Fitting a minibinder to the mercuric resistance operon regulatory protein

How does a small protein hold on to a surface crowded with charge? This site on the bacterial mercuric resistance operon regulatory protein mixes arginines, lysines and glutamates with tyrosine rings. Water already suits most of these groups, so a binder must repay them for any water it displaces. Every structure and outcome here is a computer model's view of the interface, and none is a laboratory measurement.

The target sequence: MKISDLATSANVNVETIRYYERRGLITQPLKPEQGYRDYPETTLERVLFIKRAQELGFTLEEIANLLKLGDDNCISVQEIAENKLVSVRGKIADLCRLESVLDNLVTQCKCNPSESSCPIVETLLPKDKK

The starting binder, 80 residues long: GLSAAEKRELMRNEMARMRALLASGKATEDYVDEATDAFFDEMFDAGFDDEEEFGDGFSKDEFESFMQERRQLAQDYFAQ

The binder's second helix makes most of the contacts, facing target Arg18, Tyr19 and Arg22 and nearby loops. The binder loop that follows reaches target Tyr19 and Arg23, and the third helix meets target Asn13 and Glu15. Mutations are always in the binder, and each candidate is built from and compared with the baseline, the best design so far.

Assume proline is introduced in place of Asp50, and alanine in place of Glu64. Is binding predicted to drop? No, it is predicted to rise sharply. In the loop, Asp50 hydrogen-bonds to target Tyr19 and rests against it, while proline keeps only the packing. Binder Asp49 and Glu51 now settle against that tyrosine too, though Glu51 lets go of target Arg23 and Leu60. Proline may stiffen the loop in a useful shape, but position 64, on the third helix, could contribute despite having no lasting target contact. Both mutations enter the baseline.

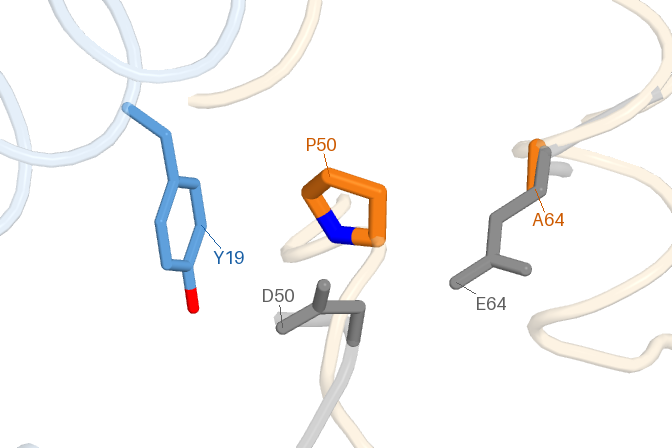
Proline in place of Asp50 and alanine in place of Glu64 appear with target Tyr19, with old side chains gray, new ones orange and target residues blue. Only one of the repeated predictions is pictured each time, with dashes for its possible hydrogen bonds; the discussion ignores those that don't recur across predictions.

May I ask whether lysine in place of Asp37, with histidine in place of Asp41, is bad news for binding? Yes, the prediction is very bad news, with no reliable placement of the binder. From the second helix, Asp37 forms salt bridges with target Arg18, Arg22 and Arg37 and a hydrogen bond with target Gln28. One turn along, Asp41 also pairs with target Arg22. Removing both acids and pointing a positive lysine at the arginines probably turns attraction into repulsion.

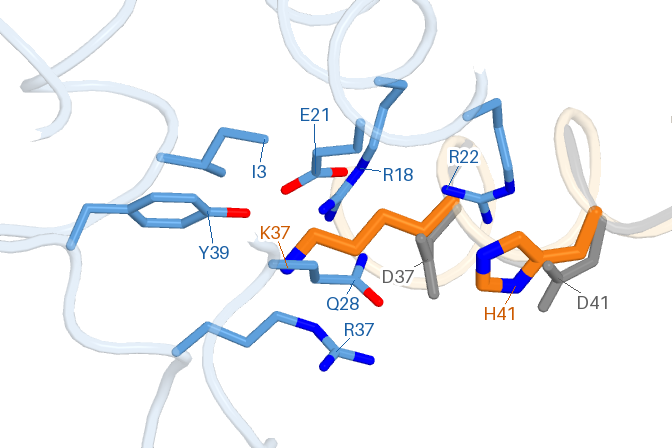
Lysine in place of Asp37 and histidine in place of Asp41 are overlaid on the baseline pose near target Arg18, Arg22 and Arg37.

Would you expect glutamate in place of Asp41 and tryptophan in place of Phe44 to help the binder engage? No, they should hinder it severely, and no dependable complex emerges. Phe44, late in the second helix, lies against target Tyr19 and Arg22. Both mutations keep the chemical class but add size, which suggests a tight fit at one position or both.

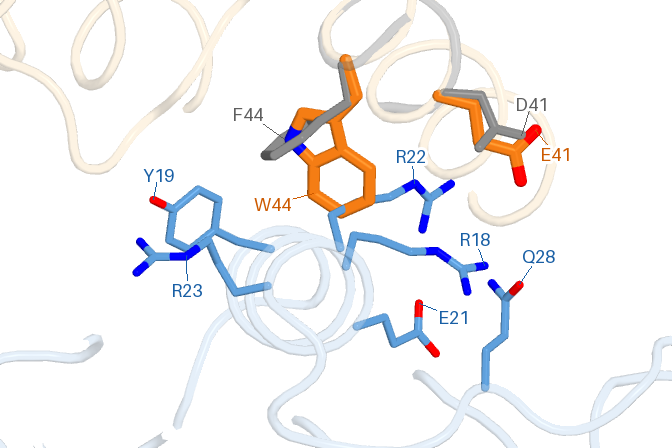
Glutamate in place of Asp41 and tryptophan in place of Phe44 are overlaid near target Tyr19, Arg22 and Arg23.

Suppose isoleucine goes in place of Asp37, and glutamate in place of Arg71. Does predicted binding fall? Yes, steeply, and the binder's position becomes uncertain. On the third helix, Arg71 hydrogen-bonds to target Asn13 and pairs with target Glu15. Glutamate there would face a like charge, while isoleucine offers the target's arginines no charge to pair with.

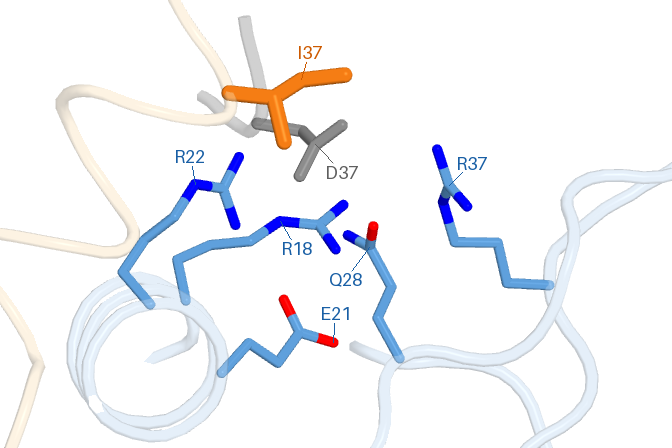
Isoleucine in place of Asp37 is overlaid near target Arg18, Arg22 and Arg37.

Is tryptophan in place of Asp37, with serine in place of Arg71, bad news? Yes, predicted binding is far weaker, with no settled arrangement. Neither charge is reversed this time, so losing the salt bridges may be harm enough, although tryptophan's bulk could add to it.

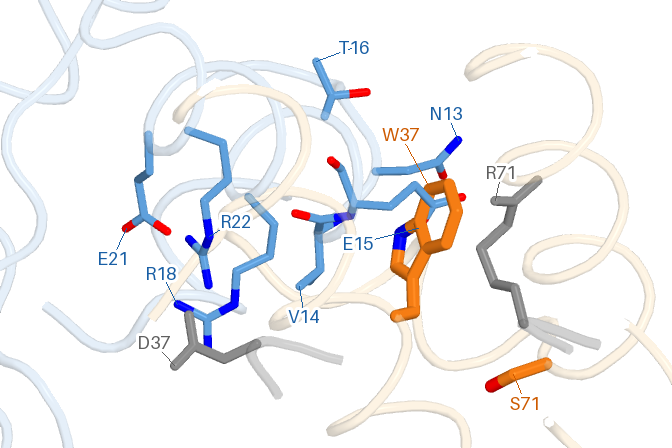
Tryptophan in place of Asp37 and serine in place of Arg71 are overlaid near target Asn13, Glu15, Arg18 and Arg22.

Would tyrosine in place of Phe40 and phenylalanine in place of Asp41 help? No, they are expected to hinder binding greatly, and the docking is unreliable. Phe40, on the second helix, nestles among target Glu15, Arg18, Tyr19 and Arg22. Even charged side chains have hydrocarbon stems on which a ring can rest. An added hydroxyl may fit poorly there, but the loss of Asp41's salt bridge could equally be responsible.

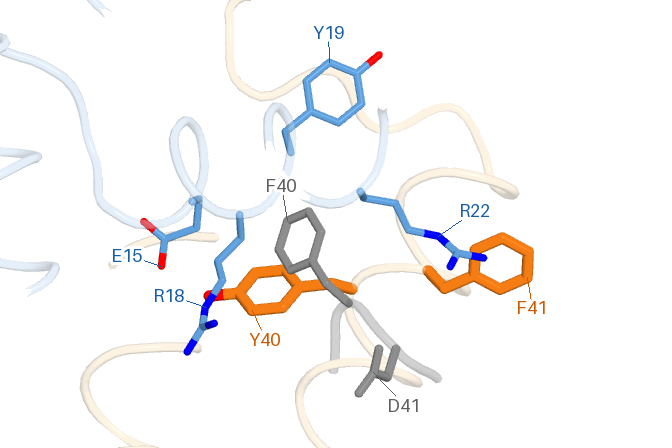
Tyrosine in place of Phe40 and phenylalanine in place of Asp41 appear with target Glu15, Arg18, Tyr19 and Arg22.

Assume arginine is put in place of Phe40, and histidine in place of Arg71. Is binding predicted to drop? Yes, by a wide margin, leaving no trustworthy pose. The new arginine would bring positive charge beside target Arg18 and Arg22, and histidine, shorter and mostly neutral, is probably a poor partner for target Glu15.

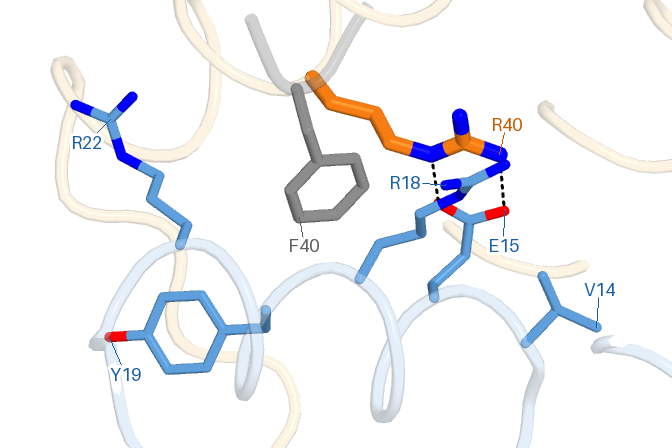
Arginine in place of Phe40 appears with target Glu15, Arg18, Tyr19 and Arg22.

May I ask whether glutamate in place of both Asp30 and Asp37 is bad news? Yes, predicted binding is weaker, though the complex still forms. Position 30, early in the second helix, only grazes target Tyr36 either way. Glu37 keeps the salt bridges to target Arg18 and Arg37 but loses target Arg22. Binder Glu34 trades its two arginine partners for target Lys31, and binder Asp33 loses a backbone hydrogen bond to target Arg18. An extra methylene seems to unsettle the network even with the charge preserved.

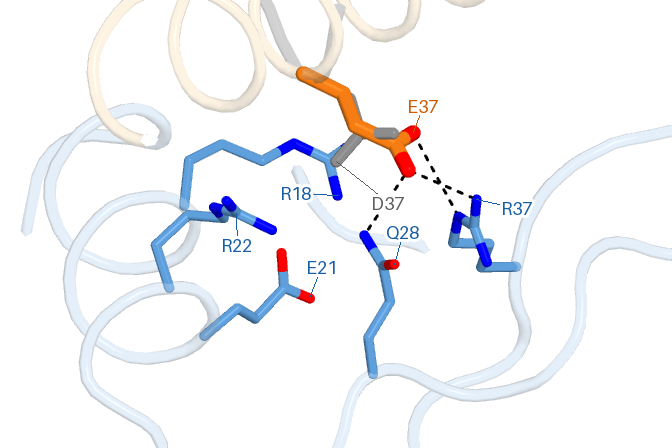
Glutamate in place of Asp37 appears with target Arg18, Arg22, Gln28 and Arg37.

Would you expect serine in place of Asp33 and aspartate in place of Phe40 to help? No, modelled engagement is far poorer, with no clear binding position. Asp33, on the second helix, touches target Ile3 as well as Arg18. Another acid near arginines may sound attractive, but aspartate at position 40 gives up the ring's broad surface and could repel target Glu15.

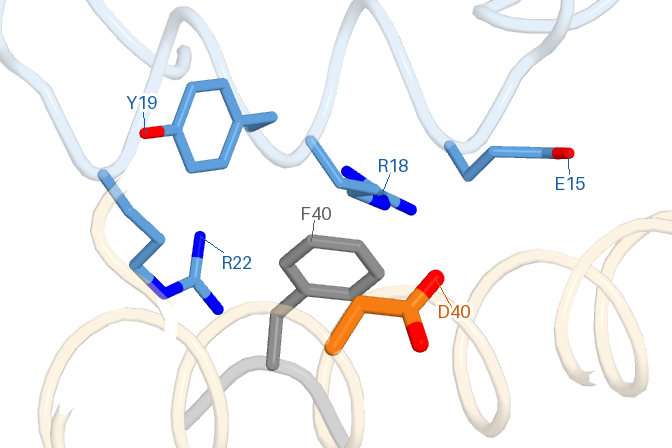
Aspartate in place of Phe40 is overlaid near target Glu15, Arg18, Tyr19 and Arg22.

Suppose a candidate has arginine in place of Glu34 and isoleucine in place of Asp37. Is binding predicted to drop? Yes, heavily, and the binder sits differently. In the baseline, both second-helix acids pair with target Arg18 and Arg37. In the new arrangement, binder Arg34 only brushes target Arg22, and Ile37 leans on target Tyr19 and Arg22. The acids appear to help set the binder's orientation.

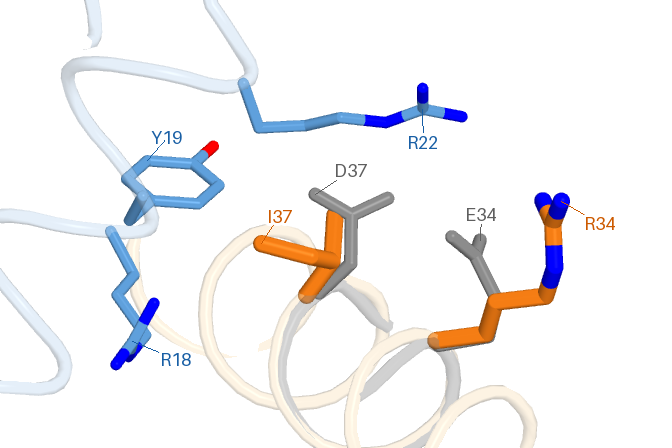
Arginine in place of Glu34 and isoleucine in place of Asp37 appear with target Arg18, Tyr19 and Arg22, with the baseline laid onto the candidate's pose.

Is glutamate in place of Asp33, with leucine in place of Phe44, bad news for binding? Yes, the computed loss is large, and no convincing complex remains. A longer acid may crowd target Ile3, and leucine lacks the flat face that Phe44 presents to target Tyr19. The two effects cannot be separated here.

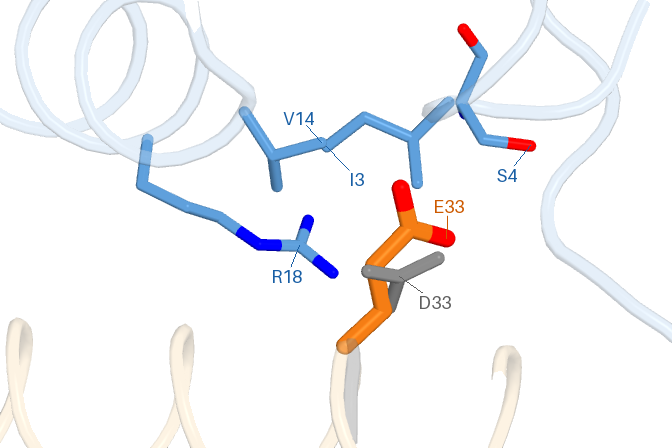
Glutamate in place of Asp33 is overlaid near target Ile3, Ser4, Val14 and Arg18.

Would tryptophan in place of Phe44 and phenylalanine in place of Asp49 help the binder engage? No, they should hinder it badly, and its placement is doubtful. In the loop, Asp49 hydrogen-bonds to target Tyr19, which a phenylalanine side chain cannot do. Tryptophan at position 44 again accompanies a large loss, hinting at excess bulk without proving it.

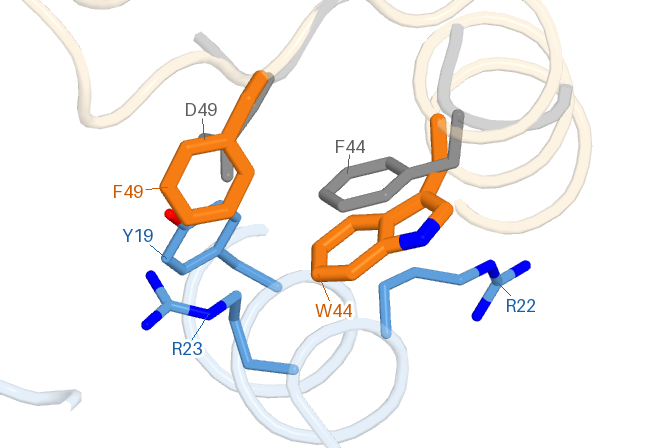
Tryptophan in place of Phe44 and phenylalanine in place of Asp49 are overlaid near target Tyr19, Arg22 and Arg23.

Assume tyrosine is introduced in place of Asp30, and asparagine in place of Asp49. Does predicted binding drop? Yes, drastically, with no credible docking. The contacts do not readily explain this, since Asp30 only skims target Tyr36 and asparagine could still hydrogen-bond to target Tyr19. Losing two negative charges near a positive surface is one possibility.

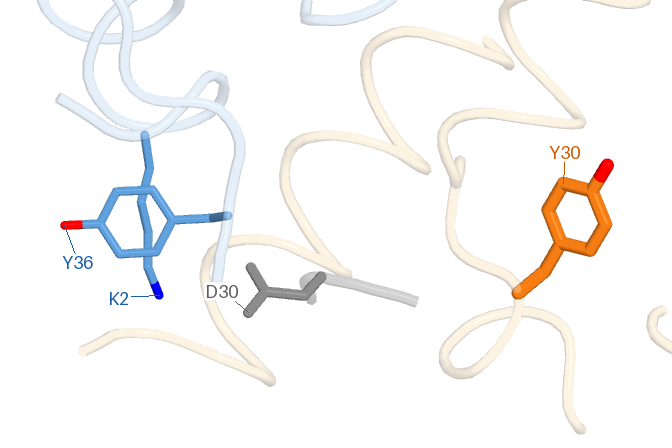
Tyrosine in place of Asp30 is overlaid near target Lys2 and Tyr36.

May I ask whether glutamine in place of Phe40, with tyrosine in place of Phe44, is bad news? Yes, expected binding is much weaker, and the pose is unresolved. Both phenylalanines cover target Tyr19 and Arg22, and making this patch more polar probably lessens the reward for burying it.

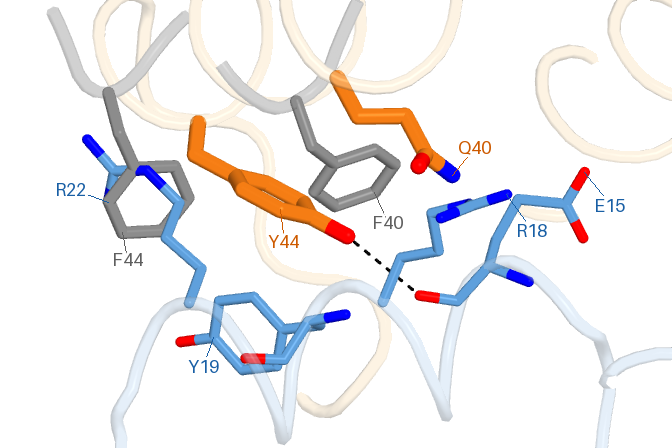
Glutamine in place of Phe40 and tyrosine in place of Phe44 appear with target Glu15, Arg18, Tyr19 and Arg22.

Would you expect leucine in place of Phe40 and serine in place of Ala46 to help? No, they are predicted to hinder engagement strongly, leaving no firm placement. Ala46, on the second helix, makes no lasting target contact, so suspicion falls on leucine, which is hydrophobic but smaller than the ring and not flat.

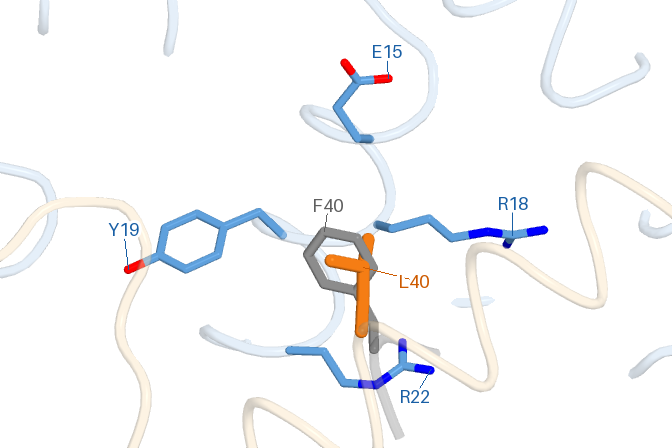
Leucine in place of Phe40 is overlaid near target Glu15, Arg18, Tyr19 and Arg22.

Suppose glutamate goes in place of Ala16, and methionine in place of Phe40. Is binding predicted to fall? Yes, a long way, and the complex is poorly defined. Ala16 lies on the first helix, outside the interface. An effect on the fold is possible, but flexible methionine more likely fails to stand in for the rigid ring.

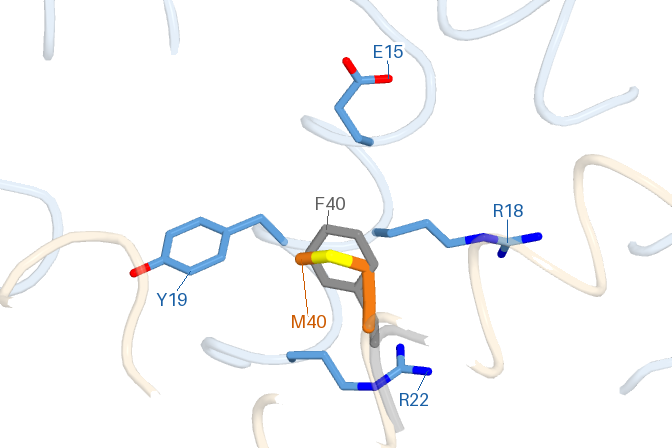
Methionine in place of Phe40 is overlaid near target Glu15, Arg18, Tyr19 and Arg22.

Is aspartate in place of Tyr31, with leucine in place of Met43, bad news? No, it is good news, as predicted binding improves. Neither second-helix position holds a steady target contact before or after, yet binder Thr36 now rests against target Arg18, and binder Arg71 adds packing against target Glu15. The effect seems indirect, perhaps through added negative charge or a subtly reseated helix. Both mutations join the baseline.

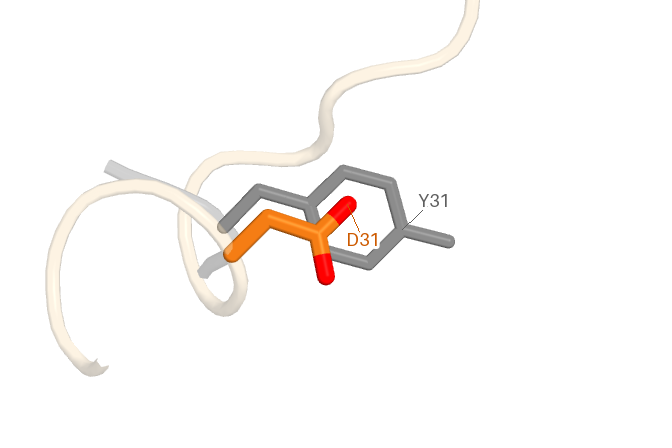
Aspartate in place of Tyr31 is shown, with no target residue near enough to draw.

Would tyrosine in place of Asp30 and glutamine in place of Phe40 help this binder engage? No, they should hinder it greatly, and no reliable pose is found. In this baseline, Asp30 forms a salt bridge with target Lys31 and lies against target Tyr36. The candidate gives up that charge along with the central ring, and both losses may matter.

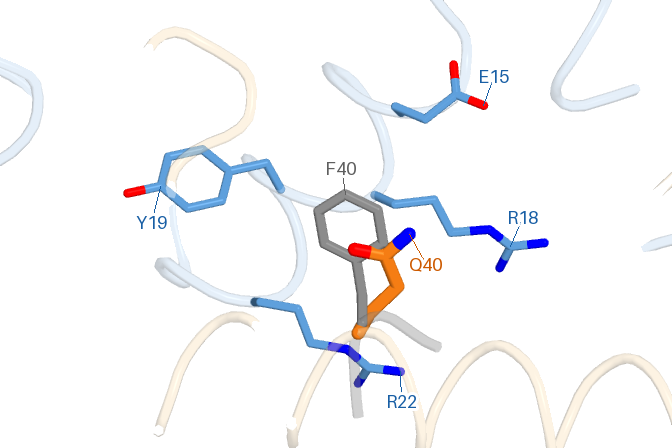
Glutamine in place of Phe40 appears with target Glu15, Arg18, Tyr19 and Arg22.

The best design overall carries aspartate in place of Tyr31, leucine in place of Met43, proline in place of Asp50 and alanine in place of Glu64. It is predicted to bind far better than the start, and its interface is modelled with confidence.

Its sequence: GLSAAEKRELMRNEMARMRALLASGKATEDDVDEATDAFFDELFDAGFDPEEEFGDGFSKDEFASFMQERRQLAQDYFAQ

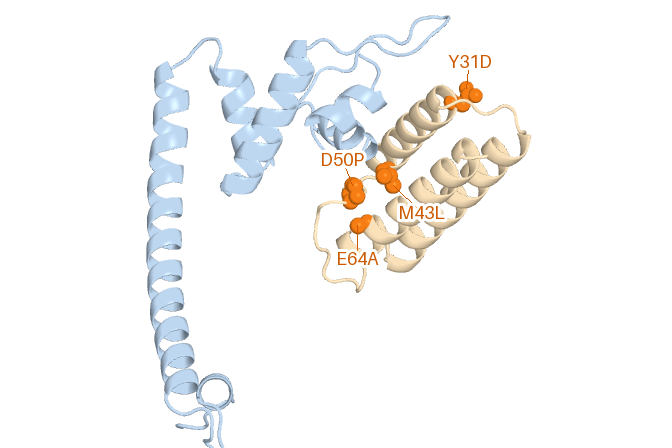
The whole final complex shows the target in pale blue and the binder in pale orange, with side chains that differ from the start as orange spheres.

So what does this target want? The predictions favor a helix that offers acids to its positive charges and flat rings to the surface around target Tyr19. Binder Asp37 sits at the heart of the charged network, flanked by Glu34 and Asp41, and its short side chain appears to fit better than glutamate. Binder Phe40 and Phe44 supply the rings. Every candidate that alters any of these five fares worse, although always alongside a second mutation.

At the edges, the favored design pairs binder Glu29 with target Lys2, binder Asp30 with target Lys31, and binder Arg71 with target Glu15, while binder Asp33 meets target Ile3 and Arg18. Its loop of Asp49, Pro50 and Glu51 gathers around target Tyr19. The predictions argue against removing or reversing the acids that face the arginines, and against resizing the rings or making them polar. They favor leaving that core intact and adjusting the loop and positions outside the interface.